# Redesigning a nanobody against a Comamonas Rap1a domain protein

The target is a Rap1a immunity protein domain-containing protein from Comamonas: MKTFISILMLLACGAVAAQPAPKLNERLLRAALEDSLKDADSAKFKNIRYKPSEVGLWKMCGQVNAKNGYGAYSGFERFIGFAIKNQGEPLQYLVLSIGEAAESLCAKDGLN

The starting nanobody, numbered sequentially rather than by an antibody scheme, is: EVQLVESGGGLVQAGGSLRLSCVASGIDSSDYYLAWYRQPPGNERDWVATISRRKKYYADSVKGRFTVSRDNAKNTLYLQMNSLEPEDTATYYCWDMLELIWGQGTLVTVSS

In silico complex, binder last:
């Protein structure tokens, strides 16, 4: 054997580094929740978790607590959505669901 | 297993219109979250539009020109593209946001 060729798997070892999730923008997230909450401006967030899906796309799970129709905070609820950042465009949030469906979907991906 | 089939792509002059369809099979008819993505030649995939229940979301680059819609009886997602520009040239993909399943794509070419 005159030449040792080990061109194997350099592409496999070049796994793409995980893209960092965008910094949380709570104002934009409140705006994305306006149709889902009685008082989105009052919303408090915790446990925001991200899972990359595609370039510029993260599945997002977290908890939200906002004032109800009586002006009272009644507890945190799970929500599921996405953070979307196209090259050269502003960050957007999409909220898909709040409550029991979101709990199930977030748990499916370990984002509870 | 979910399968997605896109159609309706073609060659169109700038200023023209096209309507894309994405027929989904293997999905529970109650709820599904489908999106349109596009991949310009030599570039990464970009998010275009999503419909979630009754809410519609658009990338800034297509807002006001594109309309996403769905027909749940036919399990079909539509993308109406108006006022097309050469920069809209891409392969357009239908994508299941929760199951991470892609269609095979339909090519849209917008000539100046």

Every structure and effect described here is computed by modelling the complex, not measured.

## Round 1: A59Y

Problem: The binder's Ala59, in CDR2, only grazes the target's Asn86, Glu89 and Gln92. What does tyrosine do here?

Solution: Predicted binding is greatly reduced. The nanobody can no longer be placed reliably, perhaps because the ring has no room.

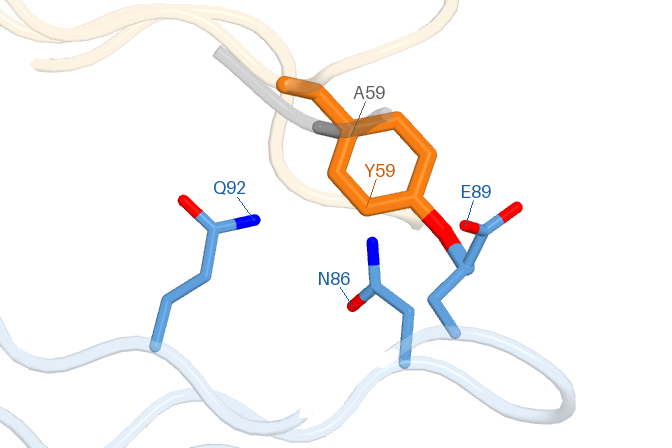
A59Y near target Asn86, Glu89 and Gln92, with the old side chain gray, the new one orange and target residues blue. Only one of the repeated predictions is pictured each time, with dashes for its possible hydrogen bonds; the text follows the consensus of the predictions, so the two can differ.

## Round 2: A59N

Problem: How does asparagine fare in place of the same alanine?

Solution: It is computed to be highly unfavorable, again leaving the binding arrangement uncertain. Even a modest increase in size may be too much here.

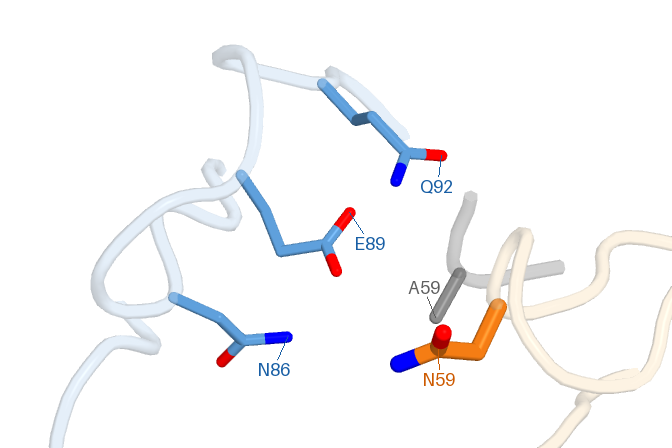
A59N near target Asn86, Glu89 and Gln92.

## Round 3: L100E

Problem: Leu100, in CDR3, brushes the target's Ser53. What if it becomes glutamate?

Solution: Predicted binding is essentially unchanged. Glu100 hydrogen-bonds to Ser53, but binder Thr50 loses contact with target Leu94, possibly offsetting the gain.

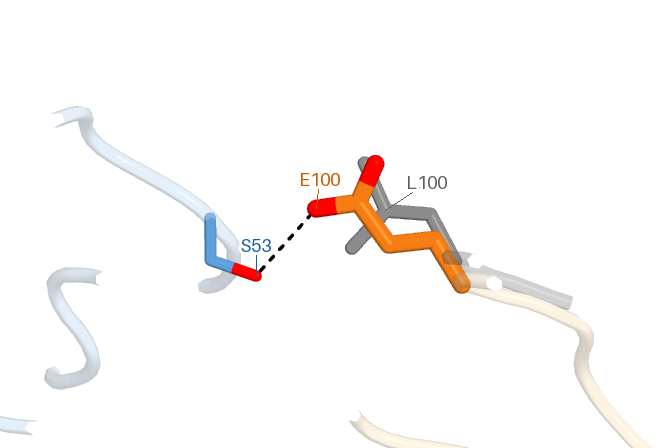
L100E beside target Ser53.

## Round 4: Y33K and Y57H

Problem: Tyr33 in CDR1 rests on target Leu96, and Tyr57 in CDR2 on target Leu94. What happens with lysine and histidine, respectively?

Solution: The pair makes little difference to predicted binding. Both residues keep their leucine partners, and extra contacts elsewhere bring no evident benefit.

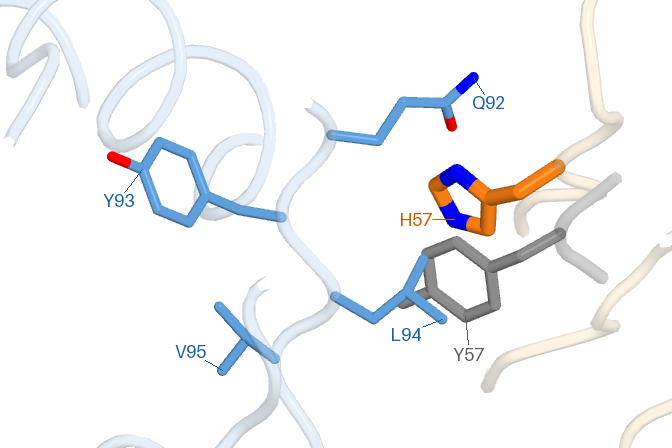
Y57H with target Gln92, Tyr93, Leu94 and Val95.

## Round 5: Y57L and A59L

Problem: Binder Tyr57 lies against target Leu94, with binder Ala59 near target Glu89. What if both become leucine?

Solution: This design is predicted to bind more weakly. The leucines contact those same partners, but binder Ser61 loses its hydrogen bonds to Glu89. Crowding at position 59 would fit the earlier rounds, though neither replacement is tested alone.

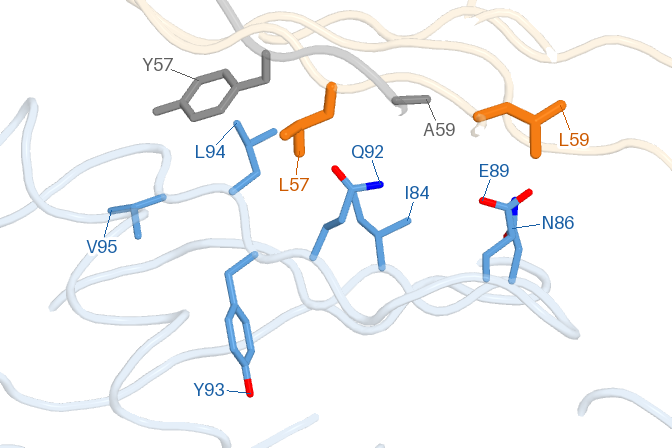
Y57L and A59L with target residues including Glu89 and Leu94.

## Round 6: E99D

Problem: Glu99, in CDR3, forms a salt bridge with Lys108 on a target helix. How does the shorter aspartate compare?

Solution: Predicted binding stays level. Asp99 makes no lasting target contact, suggesting that the bridge contributes little.

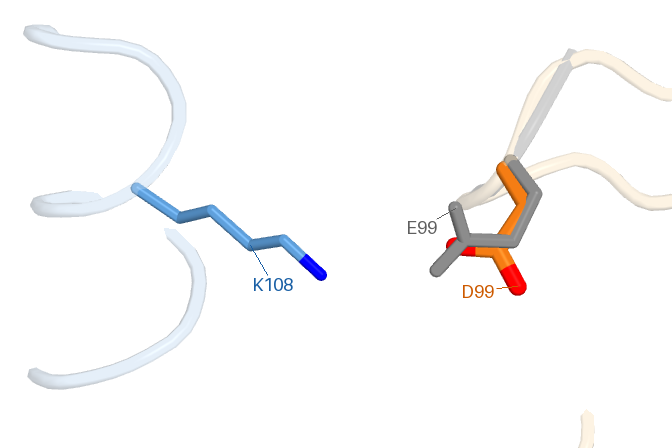
E99D beside target Lys108.

## Round 7: L98Y

Problem: Leu98, in CDR3, leans on target Leu105. What does tyrosine change?

Solution: Computed binding hardly moves. Tyr98 contacts the target's Ile80 and hydrogen-bonds with its Lys59, Asp109 and Leu105 backbone. The cost of stripping water from polar groups may cancel these gains.

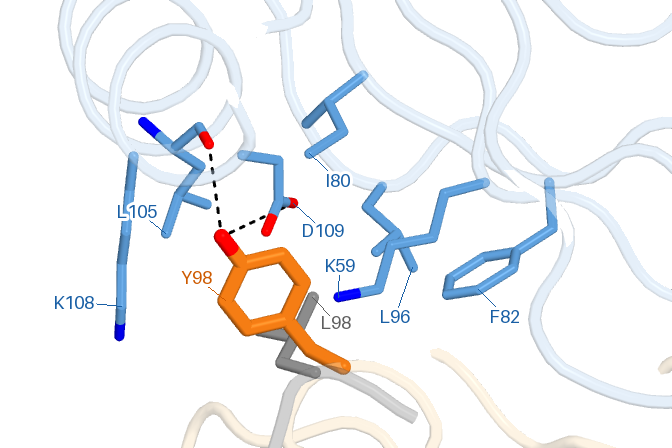
L98Y with target residues including Lys59, Ile80, Leu105 and Asp109.

## Round 8: L98M

Problem: What if flexible methionine takes that leucine's place against target Leu105?

Solution: Predicted binding is about the same. Met98 also reaches target Lys59 and Phe82, so extra contact from this position seems to count for little.

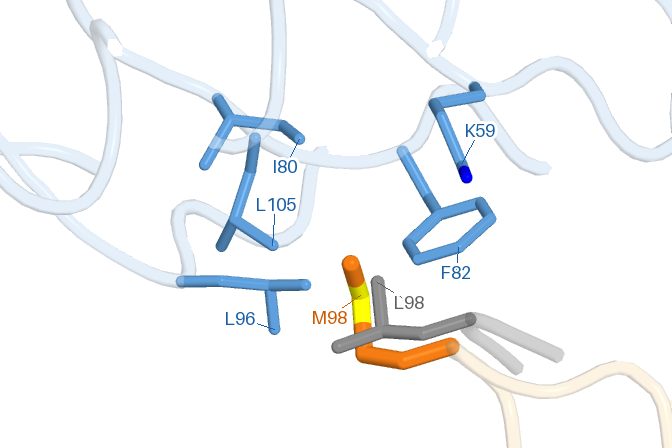
L98M with target residues including Lys59, Phe82 and Leu105.

## Round 9: M97A and L98F

Problem: In CDR3, Met97 sits against target Phe82 and Leu98 against target Leu105. How do alanine and phenylalanine fare in their places?

Solution: Together they are predicted to diminish binding. Both contacts persist, so the cause is unclear. Alanine may cover Phe82 less fully, or the new ring may fit poorly.

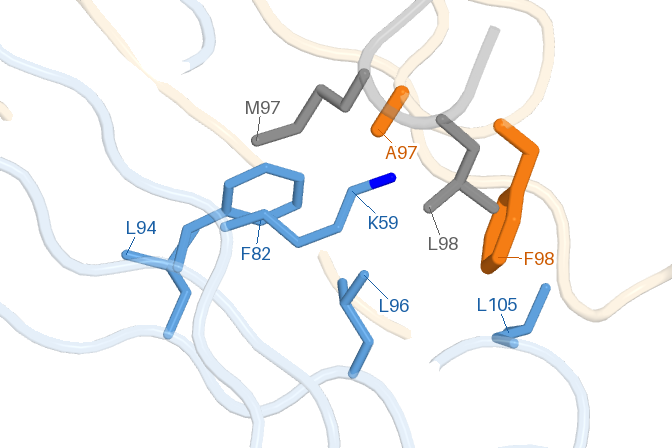
M97A and L98F with target residues including Phe82 and Leu105.

## Round 10: Y33S

Problem: Binder Tyr33 covers target Leu96. What follows from shrinking it to serine?

Solution: There is no appreciable change in predicted binding. Ser33 scarcely reaches Leu96, but binder Leu98 now contacts it and may compensate.

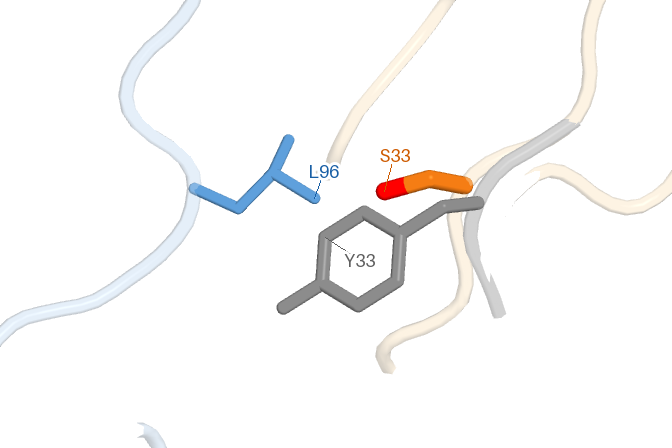
Y33S beside target Leu96.

## Round 11: L100F

Problem: Binder Leu100 skims target Ser53. What does phenylalanine do there?

Solution: The replacement is computed to be roughly neutral. The ring settles against target Lys59, apparently without adding much.

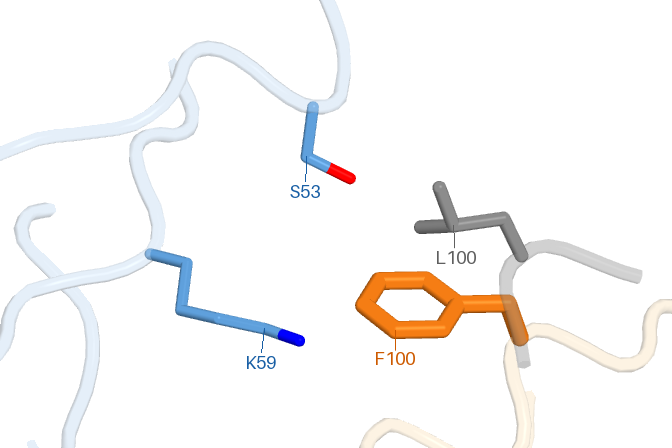
L100F with target Ser53 and Lys59.

## Round 12: K55N

Problem: Lys55, in CDR2, forms a salt bridge with Asp35 in a target loop. What if asparagine removes the charge?

Solution: Predicted binding holds steady. Asn55 only brushes target Asp35 and Ser36, so this bridge also looks dispensable.

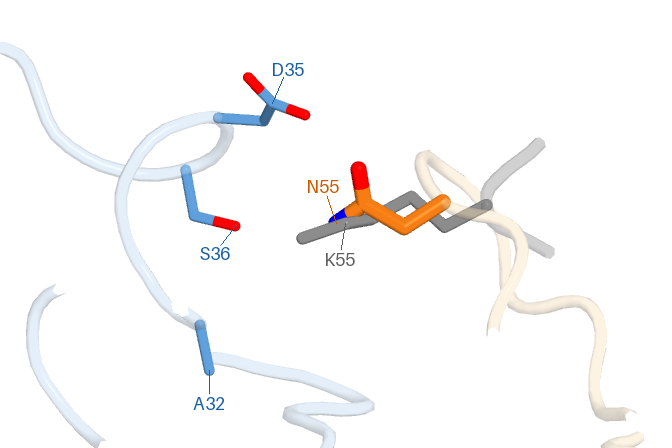
K55N with target Ala32, Asp35 and Ser36.

## Round 13: K55R

Problem: What if that lysine becomes arginine, keeping a positive charge opposite target Asp35?

Solution: Predicted binding is virtually unchanged. Arg55 keeps the bridge and lies against Asp35, a pairing that again seems to matter little. The starting design remains the current lead.

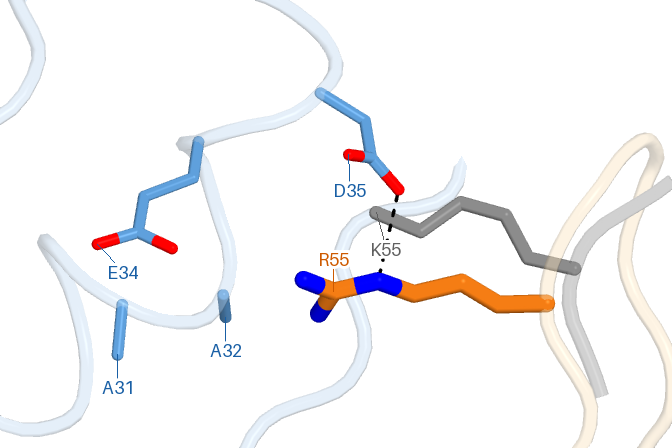
K55R with target residues including Glu34 and Asp35.

## Round 14: Y57W

Problem: Binder Tyr57 rests on Leu94 in a target strand. How does tryptophan compare?

Solution: Predicted binding is improved, and this design becomes the current lead. Trp57 keeps the contact, and its broader ring may cover the hydrophobic leucine better. Elsewhere, binder Arg45 forms a salt bridge with target Glu54, and binder Asp46 meets target Asn86. Binder Asp60 leaves target Glu89 and Pro90, probably easing repulsion between the two acids.

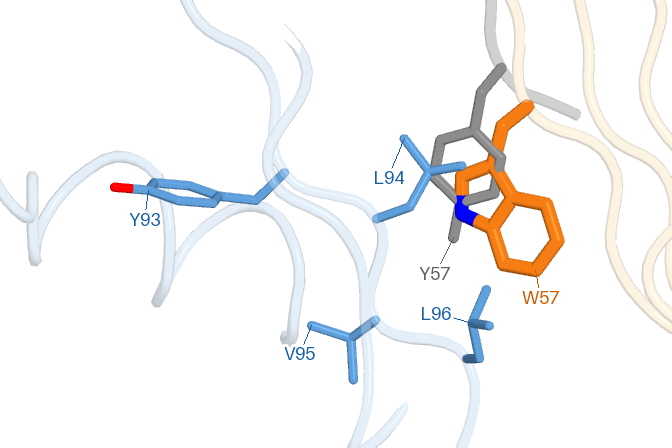
Y57W with target Tyr93, Leu94, Val95 and Leu96.

## Round 15: Y32S and W95F

Problem: Tyr32, in CDR1, has no stable target contact, while Trp95, in CDR3, presses on target Leu57. What happens with serine and phenylalanine, respectively?

Solution: The pair is predicted to boost binding, and both join Y57W in the current lead. Ser32 stays off the target, and Phe95 keeps the leucine contact. Target Glu54 trades its salt bridge with binder Arg45 for a hydrogen bond with binder Trp102. The smaller ring may let the surfaces settle together, but neither replacement can be credited alone.

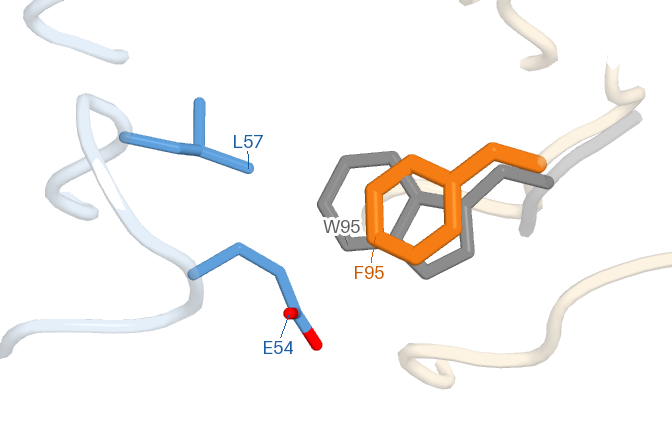
W95F with target Glu54 and Leu57.

## Round 16: Y58M

Problem: Tyr58, in CDR2, makes a backbone hydrogen bond to target Gln92. What does methionine do here?

Solution: Computed binding is similar, and the current lead stands. Met58 only grazes Gln92, and binder Leu100 loses contact with target Ser53, suggesting that neither interaction is critical.

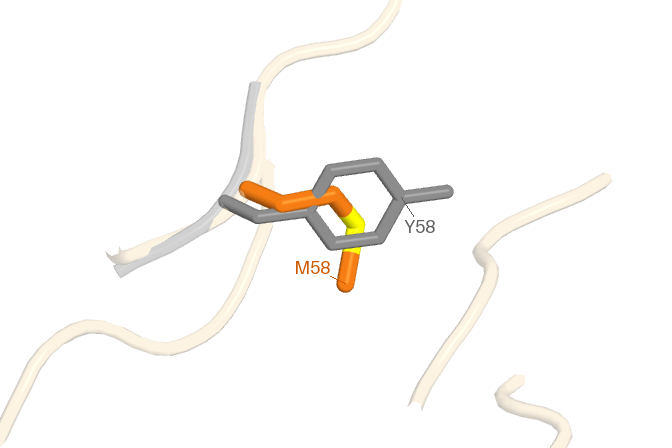
Y58M, with no target residue close enough to draw.

## Round 17: Y33V

Problem: Binder Tyr33 lies on target Leu96. What if it becomes valine?

Solution: The design is predicted to bind more tightly and becomes the current lead. Val33 keeps the contact, binder Met97 gains target Leu57, and binder Leu98 releases target Leu105. A compact hydrophobic group may suit Leu96 better than bulky tyrosine, polar serine or charged lysine, though serine and lysine were tried on an earlier design.

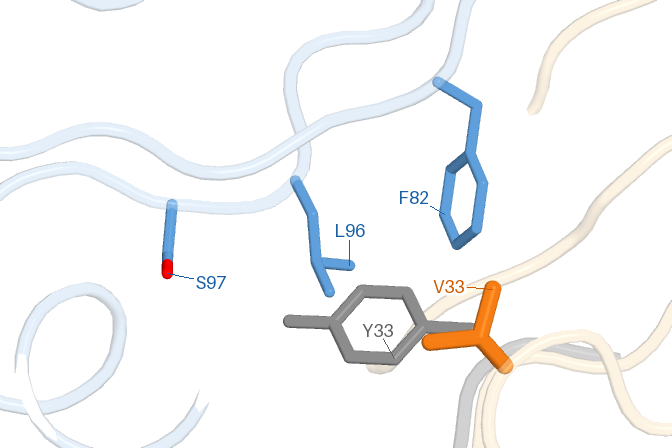
Y33V with target Phe82, Leu96 and Ser97.

## Round 18: Y58F

Problem: Binder Tyr58 bonds to target Gln92 through the backbone. What follows from removing its hydroxyl?

Solution: Predicted binding is effectively unchanged, so tyrosine stays. Phe58 touches Gln92 only lightly, and as with methionine, the side chain seems unimportant.

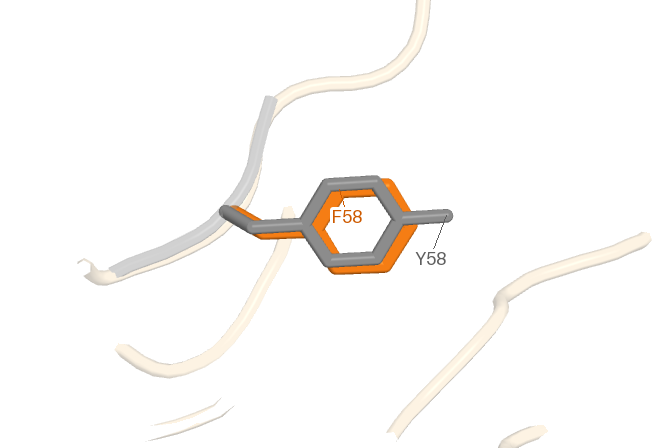
Y58F, with no target residue near enough to show.

## Round 19: S32A

Problem: Binder Ser32 has no regular partner on the target. How does alanine fare?

Solution: It is computed to be about neutral, so serine stays. Ala32 also makes no lasting contact, which probably explains the result.

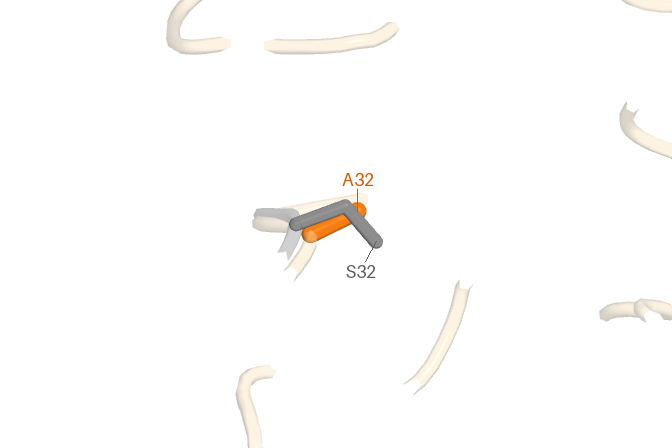
S32A, with no target residue within drawing range.

## The final design: Y32S, Y33V, Y57W and W95F

The best design is the one from round 17. Its interface is modelled with confidence, and it is predicted to bind far more tightly than the starting nanobody.

Its sequence is: EVQLVESGGGLVQAGGSLRLSCVASGIDSSDSVLAWYRQPPGNERDWVATISRRKKWYADSVKGRFTVSRDNAKNTLYLQMNSLEPEDTATYYCFDMLELIWGQGTLVTVSS

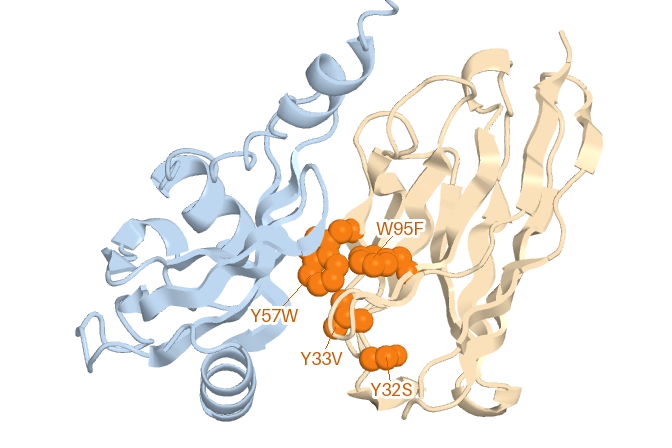
The final complex, with the target pale blue, the binder pale orange and the side chains changed by Y32S, Y33V, Y57W and W95F as orange spheres.

## What this target wants

The predictions favor well-fitted hydrophobic side chains against the target's strands. That means a broad aromatic at binder position 57 over target Leu94, and a compact valine at 33 over target Leu96. In CDR3, Phe95 (favorable together with Ser32) meets target Leu57, while Met97 spans that leucine and target Phe82. The framework contributes too, with Trp47 on target Ile84, Gln92 and Leu94, and Trp102 hydrogen-bonded to target Glu54, although neither tryptophan is varied.

The salt bridges from binder positions 55 and 99 each appear optional, and single replacements at 58, 98 and 100 bring no predicted gain, even when they add contacts. The predictions favor keeping alanine at binder position 59, avoiding larger residues there, and not combining M97A with L98F.